Our target was the copper chaperone PCu(A)C from the Rhizobium/Agrobacterium group: MKTFTKLAFLGLFAATGIAFSGAAADEAPVKFGNLEITSAFTKAMLPGQPVGGGYLTVKNNGPADDMLVSVASPAAGTVELHEMAMQGEVMRMRKLDTGIAIPAGKTVELTPGGLHLMFMKVKEPFKQGDKVPVTLTFEKAGKMDITLPVEAAGPGGHAHK

We began with an 85-residue helical minibinder: SAKALINDLKAYTMMNFYGLEESGDATSETFKQLKAQLEKHYKKLKNRKEFQTSPEAYKKLKKIYKILKKQIDKKIAELEKIENQ

Here is the predicted structure of the unmutated complex.
Amino acid sequence: MKTFTKLAFLGLFAATGIAFSGAAADEAPVKFGNLEITSAFTKAMLPGQPVGGGYLTVKNNGPADDMLVSVASPAAGTVELHEMAMQGEVMRMRKLDTGIAIPAGKTVELTPGGLHLMFMKVKEPFKQGDKVPVTLTFEKAGKMDITLPVEAAGPGGHAHK
Amino acid sequence: SAKALINDLKAYTMMNFYGLEESGDATSETFKQLKAQLEKHYKKLKNRKEFQTSPEAYKKLKKIYKILKKQIDKKIAELEKIENQ
């Protein structure tokens, strides 16, 4: 009884050590070639809200300039690249038809009040706690899939602020 | 931070403003609802510590609120003129 059961169980526990080596920090960047994506999120949509916003930070660790040229999501009819800026005393949003430059060695932030993703013709309103899948297309790095966690609606809902 | 909260208010307001304009079927009442939401969020924000403890930050918040409100009011007036033809 004692001789065979002890040896069999010791062999199984050798594999369990791998589980902790795979547990990365919760805030680890999402890497794709020379690009690193951090701080990705969207916000929950209030009733009657016609569009959704998307935010992330892109670091280019490579020697060559890149460009975010398009974004797609199954959650929306289209995803546009936008810039918000003040022109005199008028707040304007401008669609960026050519994309967002990601210069070599630089970090580009897409944040509320600045550069951002705009989800148009959203199929189902975003709900806090959900995740929104997106495909980023970079001119040089290619296509990358990420998810945007849905943060609380309205001003001041993002935990990192 | 006060800057981040101001940027959230800008983003919320202008994303909805742009989306309503692009829909092509928003009315003066739709923009009045957006204005009411802007006022609701402004009232909540001005009571936050970031604005209660900094007169300079509050001045910036109030200026942005007034710019956004004026822009919505202009849209409402344009639509009411069309709707009253």
């Amino acid at each position: 009884m004692k001789t065979f059961t002890k040896l069999a169980f010791l062999g199984l526990f050798a594999a369990t050590g791998i589980a902790f080596s795979g547990a990365a920090a919760d805030e680890a960047p999402v890497k794709f070639g020379n690009l690193e994506i951090t701080s990705a999120f969207t916000k929950a949509m209030l009733p009657g809200q016609p569009v959704g916003g998307g935010y992330l930070t892109v670091k280019n660790n490579g020697p060559a300039d890149d460009m975010l040229v398009s974004v797609a999501s199954p959650a929306a009819g289209t995803v546009e690249l936008h810039e918000m800026a003040m022109q005199g005393e008028v707040m304007r949003m401008r669609k960026l038809d050519t994309g967002i430059a990601i210069p070599a060695g630089k970090t580009v932030e897409l944040t509320p009040g600045g550069l951002h993703l705009m989800f148009m013709k959203v199929k189902e309103p975003f709900k806090q706690g959900d995740k929104v899948p997106v495909t980023l297309t970079f001119e040089k790095a290619g296509k990358m899939d990420i998810t945007l966690p849905v943060e609380a609606a309205g001003p001041g809902g993002h935990a990192h602020k | 931070s006060a800057k981040a909260l101001i940027n959230d208010l800008k983003a919320y307001t202008m994303m909805n403003f742009y989306g309503l304009e692009e829909s092509g079927d928003a009315t003066s009442e739709t923009f009045k609802q957006l204005k009411a939401q802007l006022e609701k969020h402004y009232k909540k924000l001005k009571n936050r510590k970031e604005f209660q403890t900094s007169p300079e930050a509050y001045k910036k918040l109030k200026k942005i609120y007034k710019i956004l409100k004026k822009q919505i009011d202009k849209k409402i007036a344009e639509l009411e003129k069309i709707e009253n033809q």

The site centred on target strands rich in methionine, including M84, M91, M93, M118 and M120, with polar Y55, E80, H82 and H116 among them. Loops bearing P50, P112 and P155 surrounded this patch. The binder laid its first helix across it, supported by helices 2 and 4.

Every structure here was predicted, and every verdict on binding was calculated from those models rather than measured. Each variant was compared with the template, the best design so far, and its substitutions were carried forward only if it did better.

## Variant 1: positions 18 and 45

The binder changed from Y to H at position 18 and L to V at position 45. Y18, in helix 1, had hydrogen-bonded to target E80 and touched H82, M93, M118 and M120; L45, in helix 2, had met target P155.

Computed binding went down. V45 kept its contact, but H18 lost E80 and M120, suggesting that the shorter ring was the likelier cause.

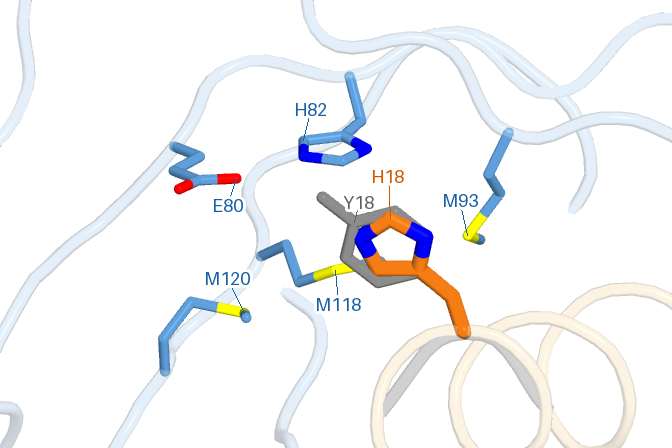
Y to H at position 18, old side chain in gray and new in orange, with target E80, H82, M93, M118 and M120 in blue. Dashes in these pictures mark polar contacts in a single prediction; some don't hold up in repeat predictions, and the text doesn't count them.

## Variant 2: position 71

In helix 4 came Q to K at position 71. The glutamine had hydrogen-bonded to the backbone of target M91.

The modelled interface deteriorated sharply. K71 found no lasting partner, the binder moved, and helix 1 traded several contacts. The amide's bond to the backbone had probably helped hold the binder in register.

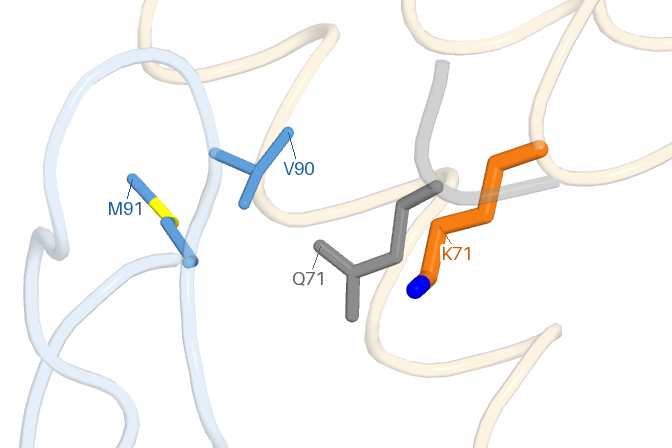
Q to K at position 71, beside target V90 and M91.

## Variant 3: positions 9 and 11

Helix 1 received L to I at position 9 and A to W at position 11. The old residues had rested against target P155 and P112, respectively.

Computed binding went down steeply. I9 lost P155, while W11 hydrogen-bonded to target Y55 and reached M84, M93 and H116. Binder D8, M14 and M15 each lost a contact, so the bulky indole may have disturbed its neighbours, though neither substitution was tested alone.

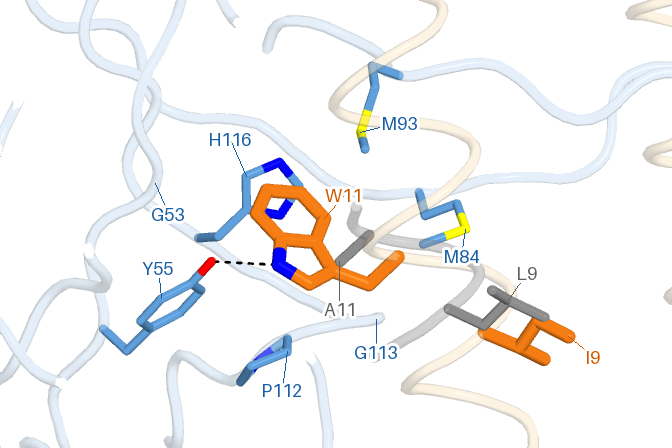
A to W at position 11 and L to I at position 9, with target Y55, M84, M93, P112 and H116.

## Variant 4: positions 15, 18 and 67

This variant combined M to N at position 15, Y to H at position 18 and I to K at position 67. M15 had touched target G53, M93, H116 and M118, Y18 had bonded to E80, and I67, in helix 4, had met M86.

The combination was predicted to weaken binding. N15 gained a hydrogen bond to target Y55 and K67 a salt bridge to E89, but H18 lost E80, M118 and M120. The new polar links apparently could not offset what was given up.

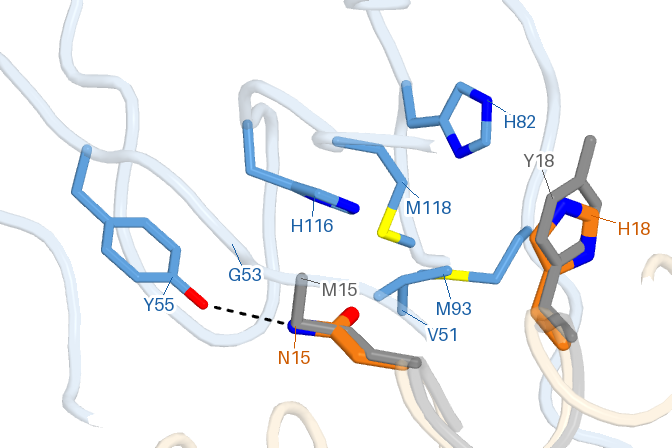
M to N at position 15 and Y to H at position 18, among target Y55, H82, M93 and M118.

## Variant 5: positions 4 and 11

Next came A to V at position 4 and A to G at position 11. Only A11 had a consistent target partner, P112.

Computed binding was essentially unchanged. V4 stayed unengaged, and G11 merely grazed target M84, M93, P112 and G113. The methyl group at position 11 seemed to contribute little.

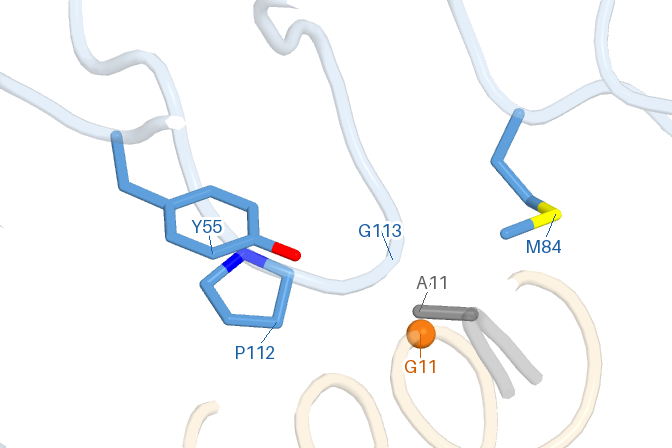
A to G at position 11, near target Y55, M84, P112 and G113.

## Variant 6: position 15

The single substitution was M to E at position 15, where methionine had lain against target G53, M93, H116 and M118.

The modelled interface improved, and this became the template. E15 hydrogen-bonded to target Y55 while retaining M93, H116 and M118. Glutamate probably suited this mixed surface because its methylenes could rest against the methionines while its carboxylate accepted a bond from the tyrosine hydroxyl.

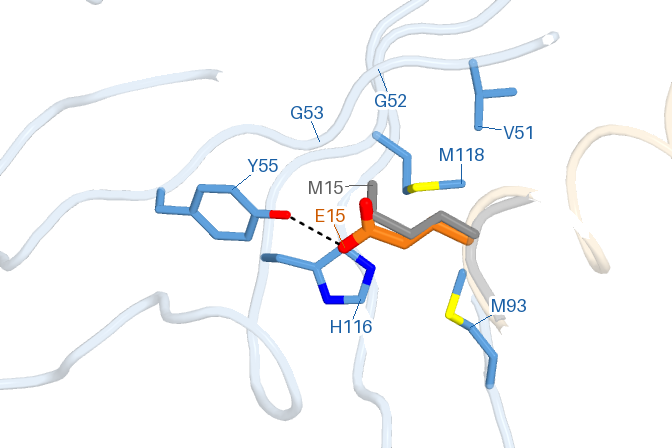
M to E at position 15, with target Y55, M93, H116 and M118.

## Variant 7: position 67

Now I to K at position 67 appeared alone, replacing the isoleucine that leaned on target M86.

Computed binding went down. K67 formed a salt bridge with target E89 but left M86, and the binder resettled. A charge pair that must compete with water was plausibly a poor trade for a nonpolar contact.

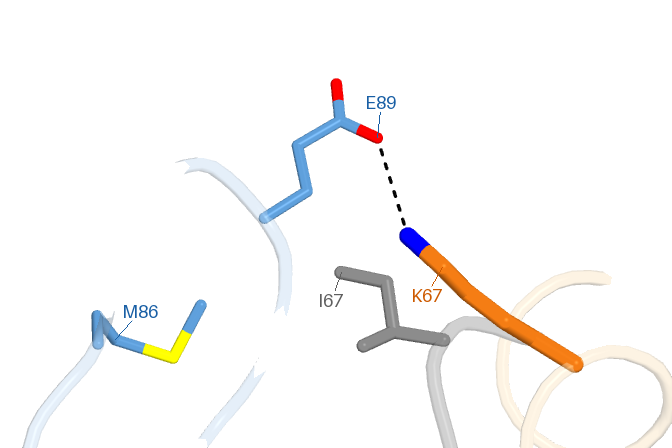
I to K at position 67, beside target M86 and E89.

## Variant 8: position 7

Early in helix 1 came N to G at position 7. The asparagine had only skimmed target P112 and G113.

Predicted binding held steady. Glycine skimmed the same pair, suggesting that the side chain had been dispensable.

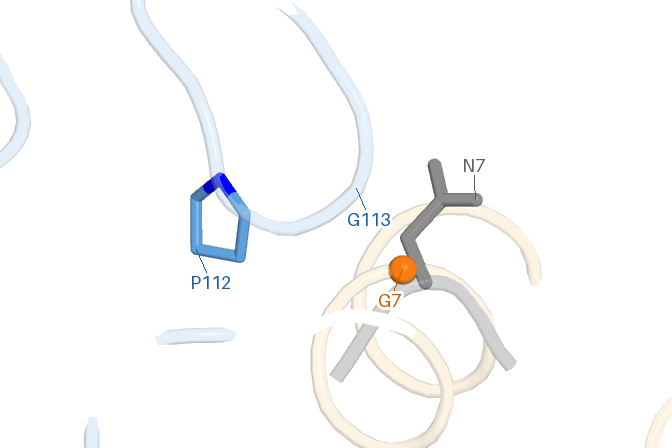
N to G at position 7, near target P112 and G113.

## Variant 9: position 10

One turn along, the substitution was K to M at position 10. In this template, the lysine had touched target M84 and M91.

The modelled interface fared about the same. M10 kept only M91, which either long side chain could apparently cover adequately.

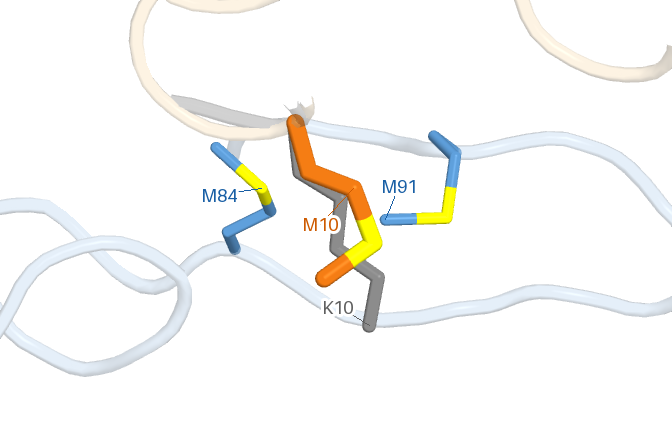
K to M at position 10, with target M84 and M91.

## Variant 10: positions 15, 18 and 71

Here we had E to Y at position 15, Y to N at position 18 and Q to M at position 71. The old residues had hydrogen-bonded to target Y55, E80 and the M91 backbone, respectively.

This was predicted to weaken binding greatly. The binder could not be placed reliably, so no new contacts could be read. Disrupting three polar anchors together was a plausible cause, but their shares could not be separated.

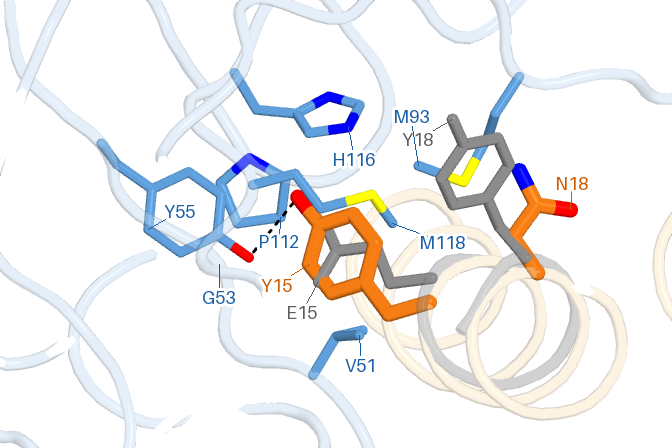
E to Y at position 15 and Y to N at position 18, with target Y55, M93, H116 and M118.

## Variant 11: positions 14 and 48

The substitutions were M to E at position 14 and R to E at position 48. M14 had nestled against target M84 and M91; R48, in a loop, had brushed target G156.

The modelled interface deteriorated. E14 retained only M91, E48 had no regular partner, and the binder slid. Placing a charge among methionines was the likelier problem, although the loop's charge reversal could have contributed.

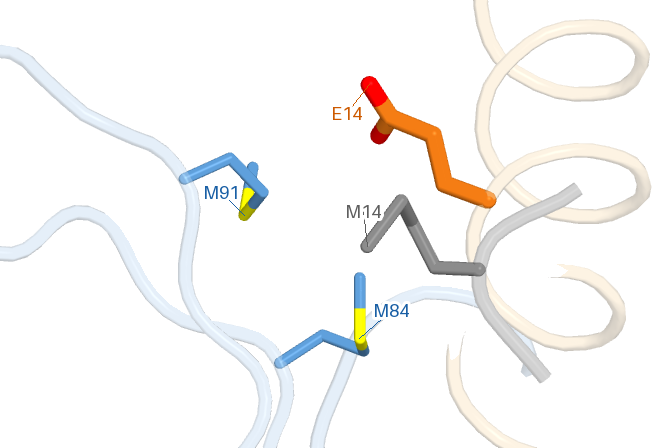
M to E at position 14, beside target M84 and M91.

## Variant 12: positions 9, 18 and 67

This variant carried L to F at position 9, Y to F at position 18 and I to Y at position 67. L9 had lightly touched target P155, Y18 had bonded to E80, and I67 had covered M86.

Computed binding went down. In a repositioned binder, F18 lay against target M84, M91, R92 and M93, Y67 left M86, and F9 remained marginal. Without a hydroxyl to tether it to E80, the ring at position 18 may have drifted, though Y67 could also have driven the movement.

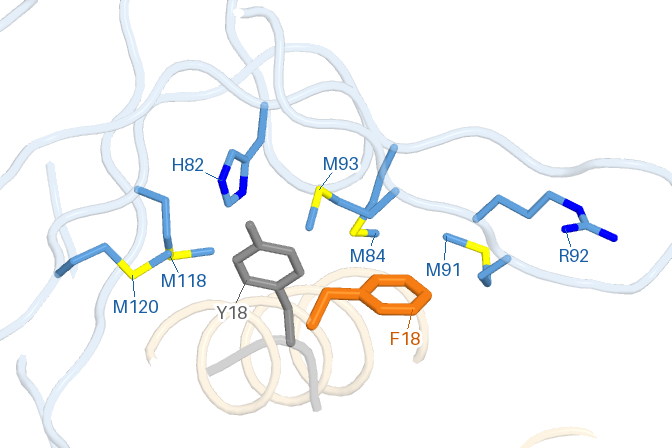
Y to F at position 18, among target H82, M84, M91, R92 and M93.

## Variant 13: positions 16 and 41

Next were N to V at position 16 and H to V at position 41. N16 had contacted target Q49 and P50, and H41, in helix 2, had met P155.

The pair was predicted to weaken binding. V41 kept P155, V16 scarcely reached Q49, and the binder changed its seating. Valine's short, branched side chain is a modest fit for helices and may have unsettled either position.

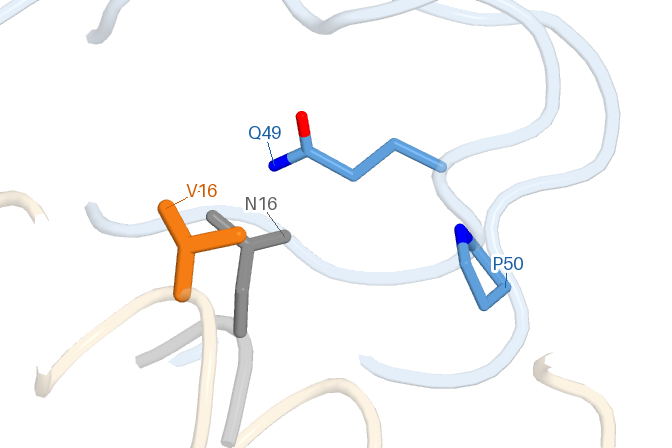
N to V at position 16, near target Q49 and P50.

## Variant 14: position 11

Then came A to Q at position 11, where alanine had sat against target P112.

Computed binding stayed level. Q11 hydrogen-bonded to target H116 and the G113 backbone and added contacts with Y55 and M84, while binder E15 lost H116. That loss, or the cost of removing water from the amide, may have cancelled the gains.

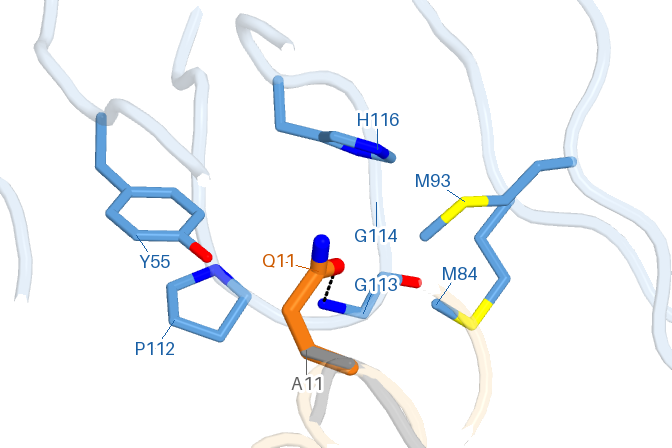
A to Q at position 11, with target Y55, M84, P112, G113 and H116.

## Variant 15: positions 23 and 41

This variant paired S to E at position 23 with H to M at position 41. S23, late in helix 1, had lacked a stable partner; H41 had touched target P155.

Computed binding went up, and both substitutions entered the template. E23 reached target M120 and K121, hydrogen-bonding to the latter's backbone, while M41 kept P155. Binder L5 and Q37 also picked up target P155 and L46, respectively. Glutamate's longer reach, methionine's flexible fit against proline, or both could have been responsible.

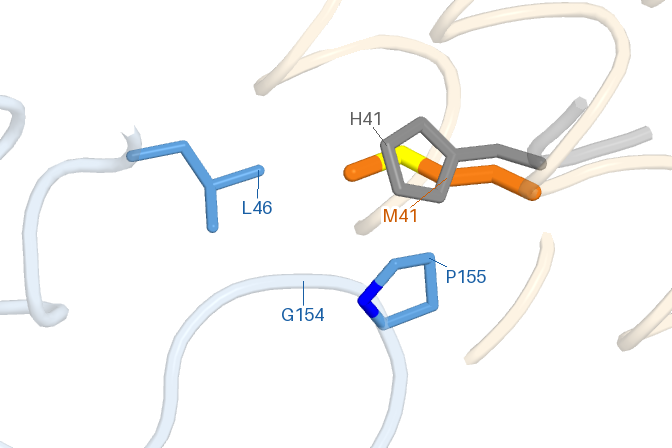
H to M at position 41, with target L46, G154 and P155.

## Variant 16: positions 10, 16 and 25

The substitutions were K to M at position 10, N to T at position 16 and D to L at position 25. K10 had touched target M91, and N16 had met Q49 and P50. D25, in a loop, had made no persistent contact.

The modelled interface improved, giving a new template. M10 kept M91 and T16 made only glancing contacts, but L25 settled onto target P50 and binder E23 added V51. Leucine against the proline ring offered a plausible nonpolar gain, especially as M10 alone had been neutral earlier, but no variant isolated it.

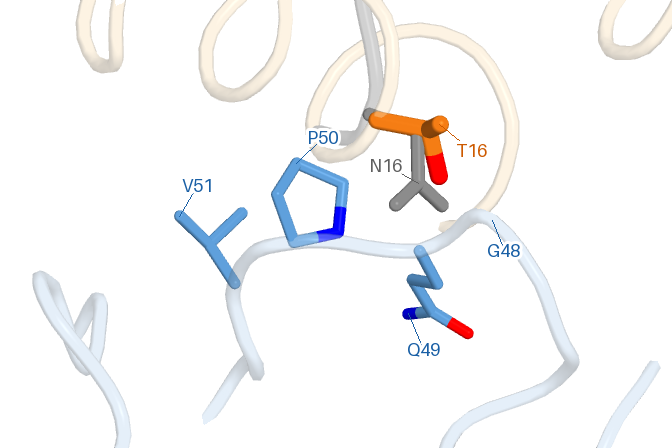
N to T at position 16, beside target G48, Q49, P50 and V51.

## Variant 17: position 67

Helix 4 received I to V at position 67, shortening the side chain that touched target M86.

Predicted binding hardly moved, so the template kept isoleucine. V67 still reached M86, suggesting that a smaller aliphatic group sufficed.

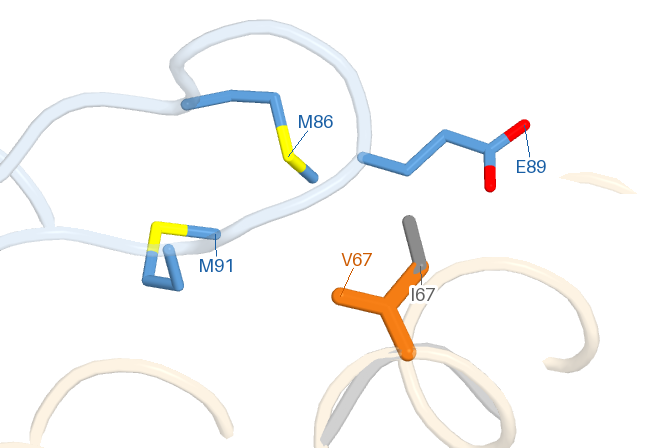
I to V at position 67, with the old binder laid onto the new pose beside target M86, E89 and M91.

## The overall design

The best design was variant 16, whose computed binding went up greatly from the start. It carried M to E at position 15, S to E at position 23, H to M at position 41, K to M at position 10, N to T at position 16 and D to L at position 25.

Its sequence was: SAKALINDLMAYTMETFYGLEEEGLATSETFKQLKAQLEKMYKKLKNRKEFQTSPEAYKKLKKIYKILKKQIDKKIAELEKIENQ

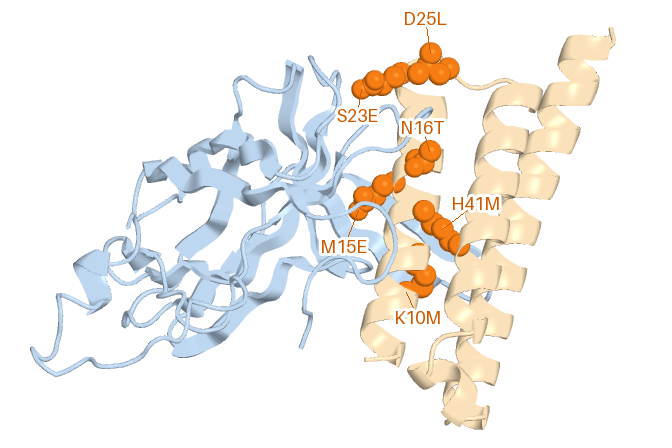
The final complex, with the target in pale blue, the binder in pale orange and side chains that differ from the start as orange spheres.

So what did this target want? The predictions favored a helix covering its methionine patch, held by well-placed hydrogen bonds: binder E15 to target Y55, Y18 to E80 and, from helix 4, Q71 to the M91 backbone. Around these, they favored nonpolar side chains, with methionine at binder position 14 and isoleucine or valine at 67. At the rim, binder E23 against target K121, L25 against P50 and M41 against P155 belonged to favorable combinations, without individual proof.

Binder positions 4, 7 and 10 tolerated the substitutions tried, and position 11 accepted glycine or glutamine. The predictions disfavored lysine at 67 or 71, along with combinations that replaced Y18, put a charge at 14, placed tryptophan at 11 or introduced valine at both 16 and 41. A new hydrogen bond or salt bridge was no guarantee of better computed binding; the models favored additions that left the existing anchors in place.